Q: A lone tryptophan marks the binding site on this target, a bacterial response regulator.

The target sequence is: MAESPHVLIVDDSARMVALLKRWLERADFRVTGVTTIQEAFAFLDNHVTDWVITDVMLPTGDGMDILERARVQQPGAKVVVMTAFGSQATRQRALSLGAYAFLSKPFSSQALLAILTRSADAADSS

The starting minibinder is: MSERERRERREAEERFLRKARELMEEFLRLKEEGASEEELENVLEEFEMYYLIAQENYPGVGEVFRAMYAKLLEKLR

Modelled complex:
Amino acid sequence: MAESPHVLIVDDSARMVALLKRWLERADFRVTGVTTIQEAFAFLDNHVTDWVITDVMLPTGDGMDILERARVQQPGAKVVVMTAFGSQATRQRALSLGAYAFLSKPFSSQALLAILTRSADAADSS
Amino acid sequence: MSERERRERREAEERFLRKARELMEEFLRLKEEGASEEELENVLEEFEMYYLIAQENYPGVGEVFRAMYAKLLEKLR
Repeated sequence: MAESPHVLIVDDSARMVALLKRWLERADFRVTGVTTIQEAFAFLDNHVTDWVITDVMLPTGDGMDILERARVQQPGAKVVVMTAFGSQATRQRALSLGAYAFLSKPFSSQALLAILTRSADAADSS
Repeated sequence: MSERERRERREAEERFLRKARELMEEFLRLKEEGASEEELENVLEEFEMYYLIAQENYPGVGEVFRAMYAKLLEKLR
């Protein structure tokens, strides 16, 4: 039986984390949610994940640092960056740092899952 | 806060309110058409995303969303 892919969610809102966790667990993903940049760094340093979904604007730091840390610590993980403040500069920076995708909040569960399942399908085709 | 920042905030608030109405109308339409509980729950979950963002970033708009969300939850029961 193949293991379900794992997703690390980083958002300072515990309610947002809970919502995204419900969406992804219903779609058979394993999910870890954290609300601070320090927790995200600790996770990336000590655990393997297939996906990172991180908010850019965190009270405890810059979500772009999470993107950069993930690219170094787990180069096989795909990072999705999200933000409620749809800045073109923020999008351009995330993509230039190697983000797999950028999502402007709010987004639908279908939009998020399309990103995550498209990559899983591509990996299976090898 | 600059004039540009105030304008962008108000524009974002207007987009959130417009989307809330669209989702409410979509929910009511789907319910009238006899859509499944799962289809109705999917619309509510998208509404919940907007509500959480509005509540955290646009407090006045967030209260409108909270009232609408509570109303939609009652209709799901």

How do they meet?

A: The binder's second helix lies against target Trp23, its helical neighbors and nearby loops. All structures and outcomes here are computed from modelled interfaces, not measured.

Q: What about binder glutamate 45 to tryptophan and methionine 49 to leucine?

A: Glu45 hydrogen-bonds to target Trp23 and pairs with Arg26; Met49 nestles among target Met16, Leu19, Trp23, Pro106 and Phe107. The candidate ranks lower. No reliable pose emerges, perhaps because polar links and a flexible anchor go together.

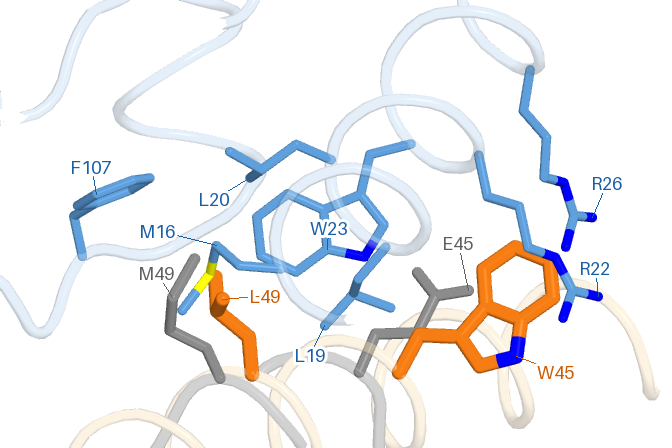
Glutamate 45 to tryptophan and methionine 49 to leucine (old gray, new orange), with target residues including Trp23 in blue. These views use one predicted model apiece and draw its polar contacts as dashes; some don't hold up in repeat predictions, and the text doesn't count them.

Q: And phenylalanine 16 to tyrosine, glutamate 45 to arginine and asparagine 57 to glycine?

A: First-helix Phe16 touches target Pro106, Glu45 pairs with Arg26, and Asn57 grazes Ala84. This is computed to be unfavorable. Placement is uncertain, but target Arg26 may repel the arginine.

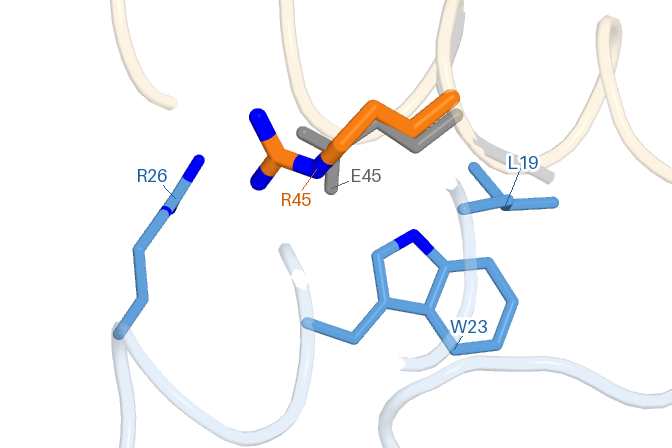
Glutamate 45 to arginine, near target Trp23 and Arg26.

Q: Isoleucine 53 to threonine with asparagine 57 to alanine?

A: On the second helix, Ile53 contacts target Met16 and Lys105, and Asn57 grazes Ala84. The pair ranks far higher and becomes the best design so far. Thr53 meets target Lys105 and Pro106, and Ala57 meets Phe85. Binder Glu45 gains a salt bridge to Arg22, while Glu56 reaches target Ala84 and nears Asp55. The helix probably seats better, though neither replacement is isolated.

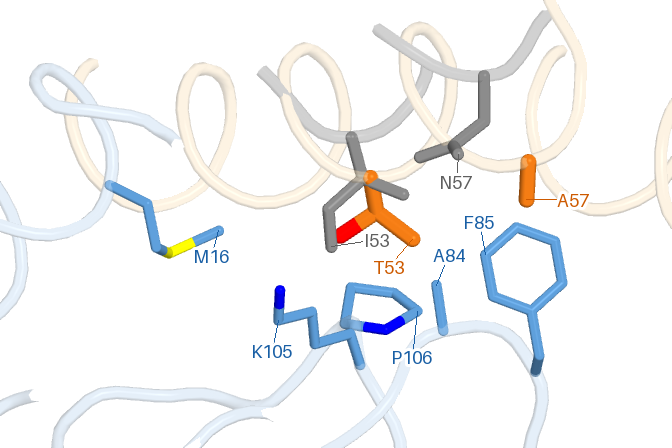
Isoleucine 53 to threonine and asparagine 57 to alanine, near target Phe85 and Lys105.

Q: From there, methionine 49 to glutamine and glutamate 56 to threonine?

A: Met49 fills the hydrophobic pocket; Glu56 pairs with target Lys105 and touches Ala84 and Phe85. The result ranks far lower. It has no dependable pose, and burying a polar amide is plausibly costly.

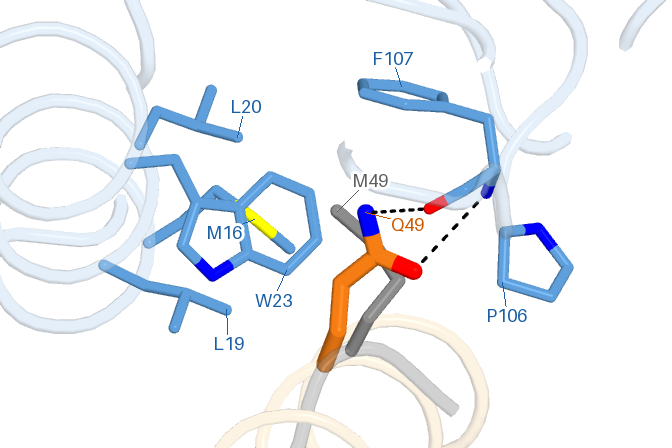
Methionine 49 to glutamine, near target Trp23 and Phe107.

Q: Phenylalanine 16 to leucine, leucine 52 to valine and alanine 57 to proline?

A: Phe16 touches target Pro106, Leu52 covers Arg15 and Met16, and Ala57 meets Phe85. These are computed to be strongly unfavorable. Val52 and Pro57 keep those partners and Leu16 moves to target Phe85, but Glu56 leaves Ala84 and Phe85. Proline and valine may strain the helix.

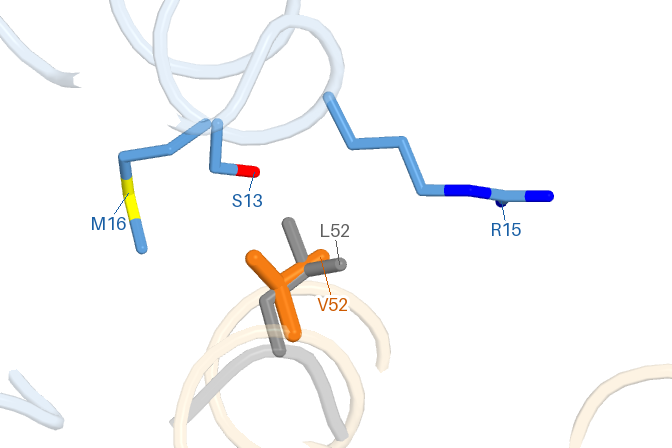
Leucine 52 to valine, near target Arg15 and Met16.

Q: How about methionine 49 to glycine and alanine 57 to serine?

A: Met49 occupies the pocket, and Ala57 rests on target Phe85. This candidate ranks far lower. Both new residues only skim the target, the binder shifts, and Glu45 loses its hydrogen bond to Trp23. An emptied pocket is the likely cause.

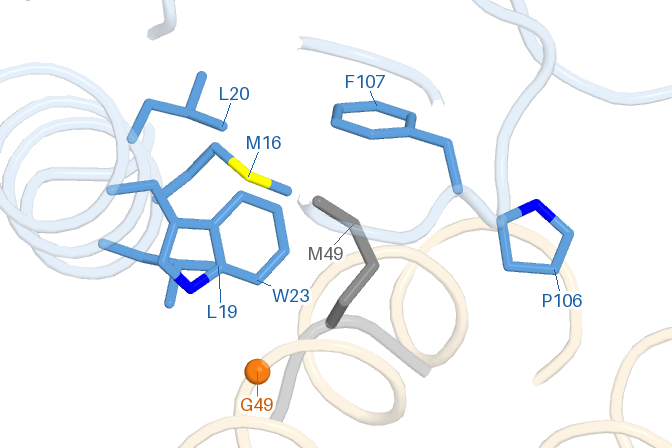
Methionine 49 to glycine, near target Leu19 and Trp23.

Q: Leucine 23 to isoleucine, with glutamate 56 and alanine 57 both to asparagine?

A: Leu23 has no stable target contact; Glu56 pairs with target Lys105, and Ala57 meets Phe85. The set ranks lower. Asn57 touches target Ala84 and Phe85, but Asn56 disengages, suggesting the salt bridge matters.

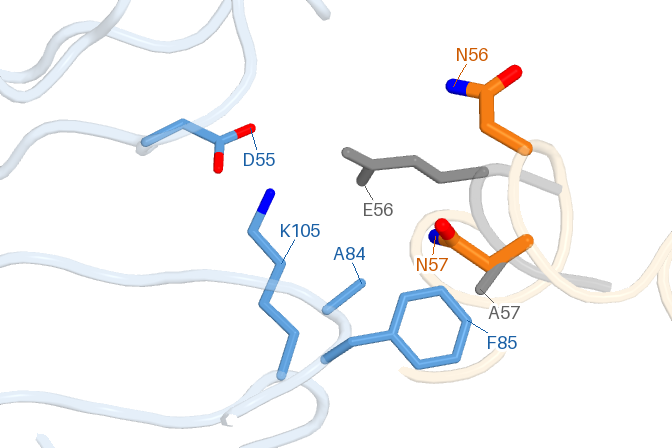
Glutamate 56 and alanine 57 to asparagine, near target Phe85 and Lys105.

Q: Asparagine 42 to leucine with glutamate 56 to asparagine?

A: Asn42 brushes target Arg26, and Glu56 bridges to Lys105. The combination is computed to be unfavorable. Leu42 lies against target Arg26, apparently without making up for the lost bridge.

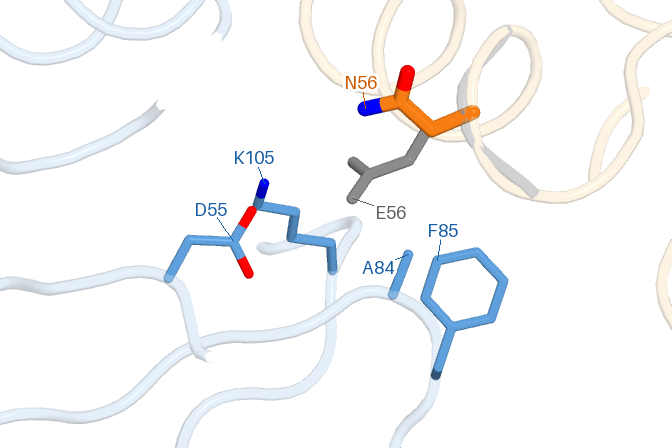
Glutamate 56 to asparagine, near target Phe85 and Lys105.

Q: Arginine 4 to proline, phenylalanine 16 to leucine and tyrosine 50 to histidine?

A: Arg4 is off the interface, while Phe16 and Tyr50 both touch target Pro106. This ranks higher, and all three carry forward. Leu16 and His50 still meet Pro106. Smaller side chains may fit better there, but the contacts single out no replacement.

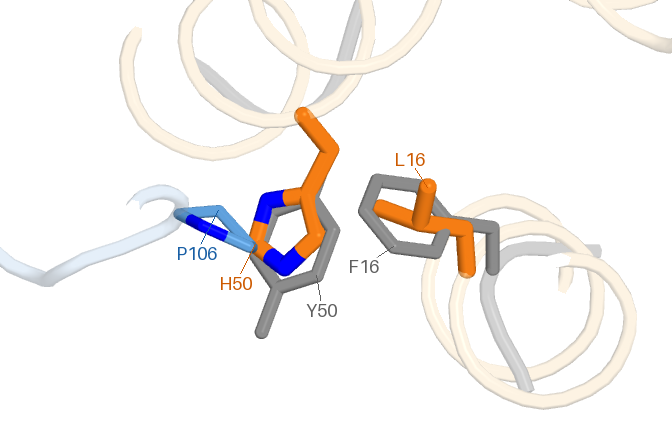
Phenylalanine 16 to leucine and tyrosine 50 to histidine, near target Pro106.

Q: Glutamate 45 to alanine, leucine 52 to proline and glutamate 56 to lysine?

A: Glu45 pairs with target Arg22 and Arg26, Leu52 covers Arg15 and Met16, and Glu56 pairs with Lys105. The candidate ranks far lower. It cannot be placed reliably; removing salt bridges and putting proline mid-helix could both hurt.

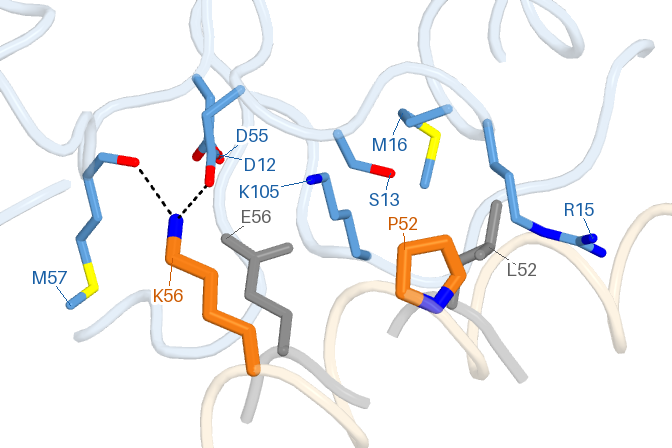
Leucine 52 to proline and glutamate 56 to lysine, near target Met16 and Lys105.

Q: Asparagine 42 to serine, glutamate 48 to aspartate and glutamate 56 to isoleucine?

A: Asn42 brushes target Arg26, Glu48 reaches Arg15 and Leu19, and Glu56 pairs with Lys105. This is computed to be strongly unfavorable. Ser42 disengages, Asp48 keeps only the bridge to target Arg15, and Ile56 only touches Phe85. Lost packing and charge pairing probably contribute.

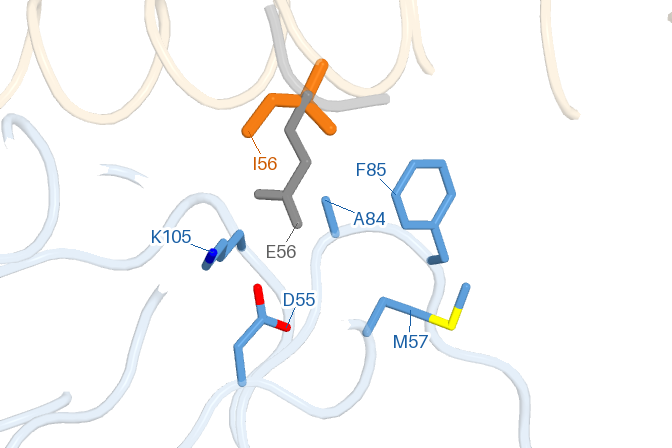
Glutamate 56 to isoleucine, near target Phe85 and Lys105.

Q: What of glutamate 48 to methionine, glutamine 55 to leucine and tyrosine 58 to arginine?

A: Glu48 pairs with target Arg15, which Gln55 grazes; Tyr58, in a binder loop, brushes Ala84. Together they rank lower. Leu55 still grazes target Arg15 and Arg58 loses contact. Met48 keeps target Leu19 but cannot form a salt bridge, a plausible cost.

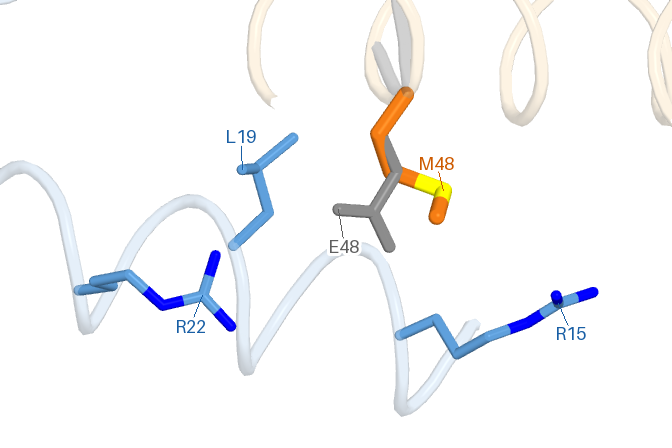
Glutamate 48 to methionine, near target Arg15, Leu19 and Arg22.

Q: Methionine 24 to tyrosine and glycine 62 to leucine?

A: They sit in the first and third helices, without consistent target contact. The candidate ranks higher and becomes the best design so far. Neither new residue engages the target, so contacts do not explain the gain.

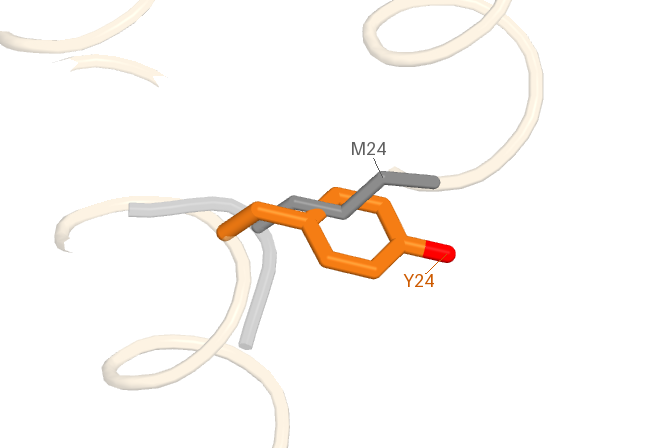
Methionine 24 to tyrosine, with no target residue nearby.

Q: Alanine 12 to arginine and phenylalanine 47 to histidine?

A: These first- and second-helix residues also lack lasting target contact. The pair ranks far lower. Both stay off the interface, yet Glu48 loses a bridge to target Arg22. The binder's own packing may be disturbed.

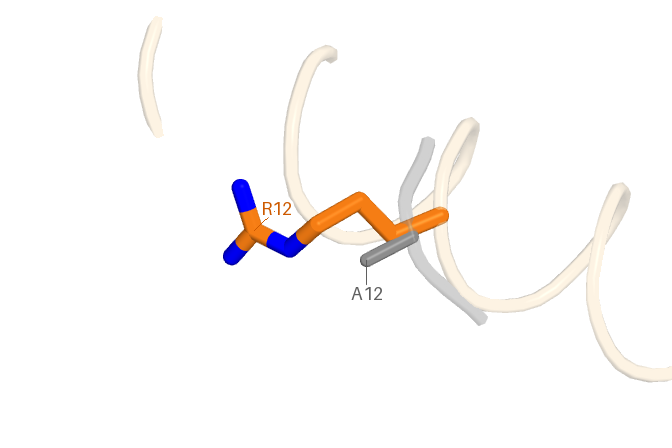
Alanine 12 to arginine, with no target residue nearby.

Q: Alanine 12 to arginine, glutamine 55 to lysine and alanine 57 to serine?

A: Ala12 is off the interface, Gln55 grazes target Arg15, and Ala57 meets Ala84 and Phe85. The trio is computed to be unfavorable. Arg12 brushes target Gly86, Ser57 keeps only Phe85, and Lys55 sits near Arg15, where repulsion is likely.

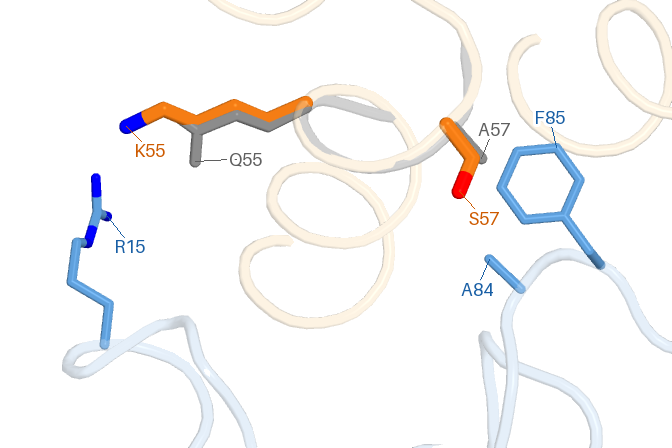
Glutamine 55 to lysine and alanine 57 to serine, near target Arg15 and Phe85.

Q: Threonine 53 to serine, glutamate 56 to lysine and alanine 57 to glycine?

A: Thr53 touches target Lys105 and Pro106, and Ala57 meets Ala84 and Phe85. Glu56 pairs with target Lys105 beside the like-charged Asp11, Asp12 and Asp55. This ranks far lower. Ser53 keeps its partners, and Lys56 bridges to target Asp12 and Asp55. Repulsion from Lys105 and sparse packing by Gly57 may outweigh those bridges.

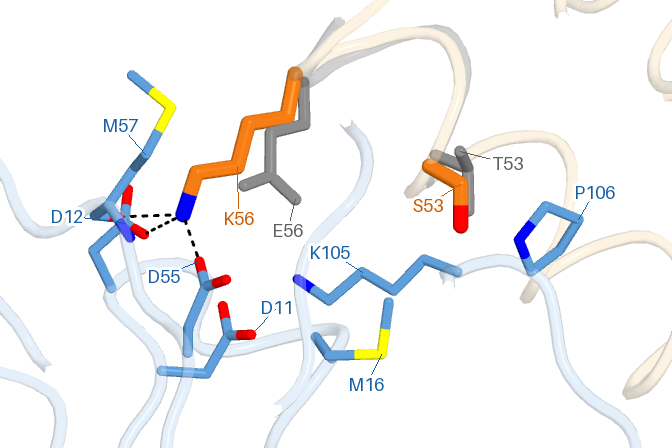
Threonine 53 to serine and glutamate 56 to lysine, near target Asp12, Asp55 and Lys105.

Q: Glutamate 45 to arginine, glutamate 56 to methionine and alanine 57 to arginine?

A: Both glutamates form salt bridges, and Ala57 lies against target Ala84 and Phe85. The replacements are computed to be strongly unfavorable. No trustworthy pose results, possibly through charge reversal and crowding.

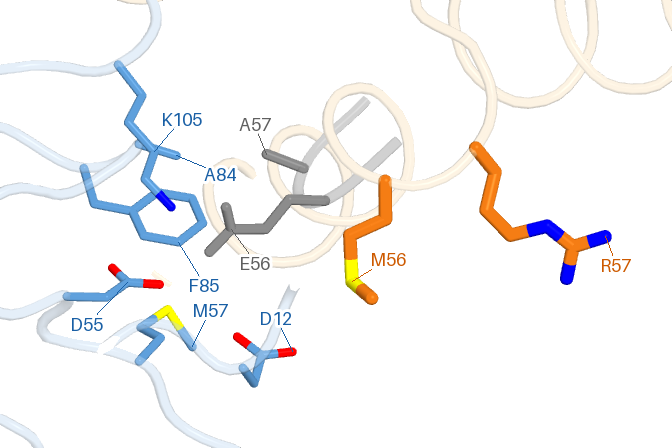
Glutamate 56 to methionine and alanine 57 to arginine, near target Phe85 and Lys105.

Q: Glutamate 56 to aspartate with alanine 57 to asparagine?

A: Both touch target Ala84 and Phe85, and Glu56 pairs with Lys105. The candidate ranks far lower. Asn57 keeps only target Ala84, and Asp56 loses the bridge while staying near Asp11. Aspartate seems too short.

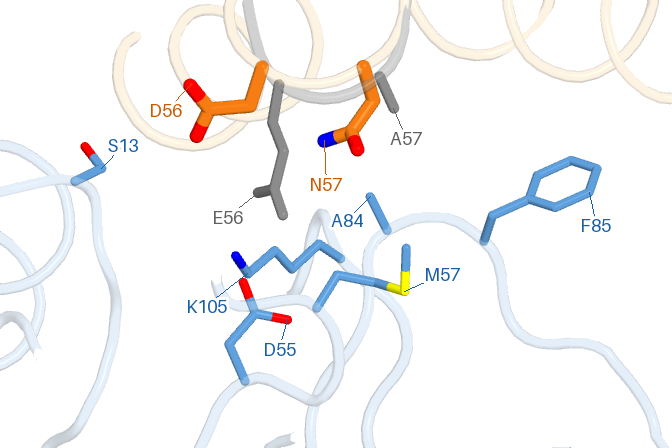
Glutamate 56 to aspartate and alanine 57 to asparagine, near target Ala84 and Lys105.

Q: Which design is best overall?

A: The one carrying Pro4, Leu16, Tyr24, His50, Thr53, Ala57 and Leu62. It ranks far higher than the start, with a confidently predicted interface.

Its sequence is: MSEPERRERREAEERLLRKARELYEEFLRLKEEGASEEELENVLEEFEMHYLTAQEAYPGVLEVFRAMYAKLLEKLR

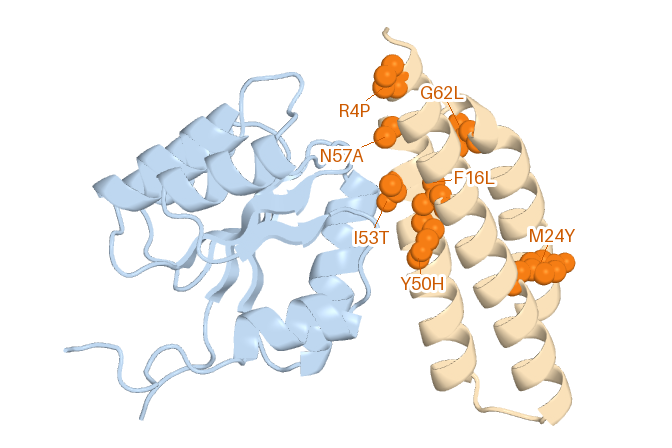
The final complex, with the target pale blue, the binder pale orange and replaced side chains as orange spheres.

Q: What does this target want from a binder?

A: The predictions favor a helix that sets hydrophobic Met49 in the pocket beside target Trp23, and Leu52 over target Arg15 and Met16. Glutamates flank this core: Glu45 and Glu48 face the target's arginines, and Glu56 reaches its Lys105 despite the nearby aspartates. Compact Thr53 and Ala57 suit the target's loops, with binder Leu16 and His50 against Pro106.

The predictions disfavor shortening, neutralizing or reversing those glutamates, leaving the pocket empty or polar, placing positive charge by target Arg15, and putting proline in the contact helix. Since every candidate combines replacements, each single preference remains an inference.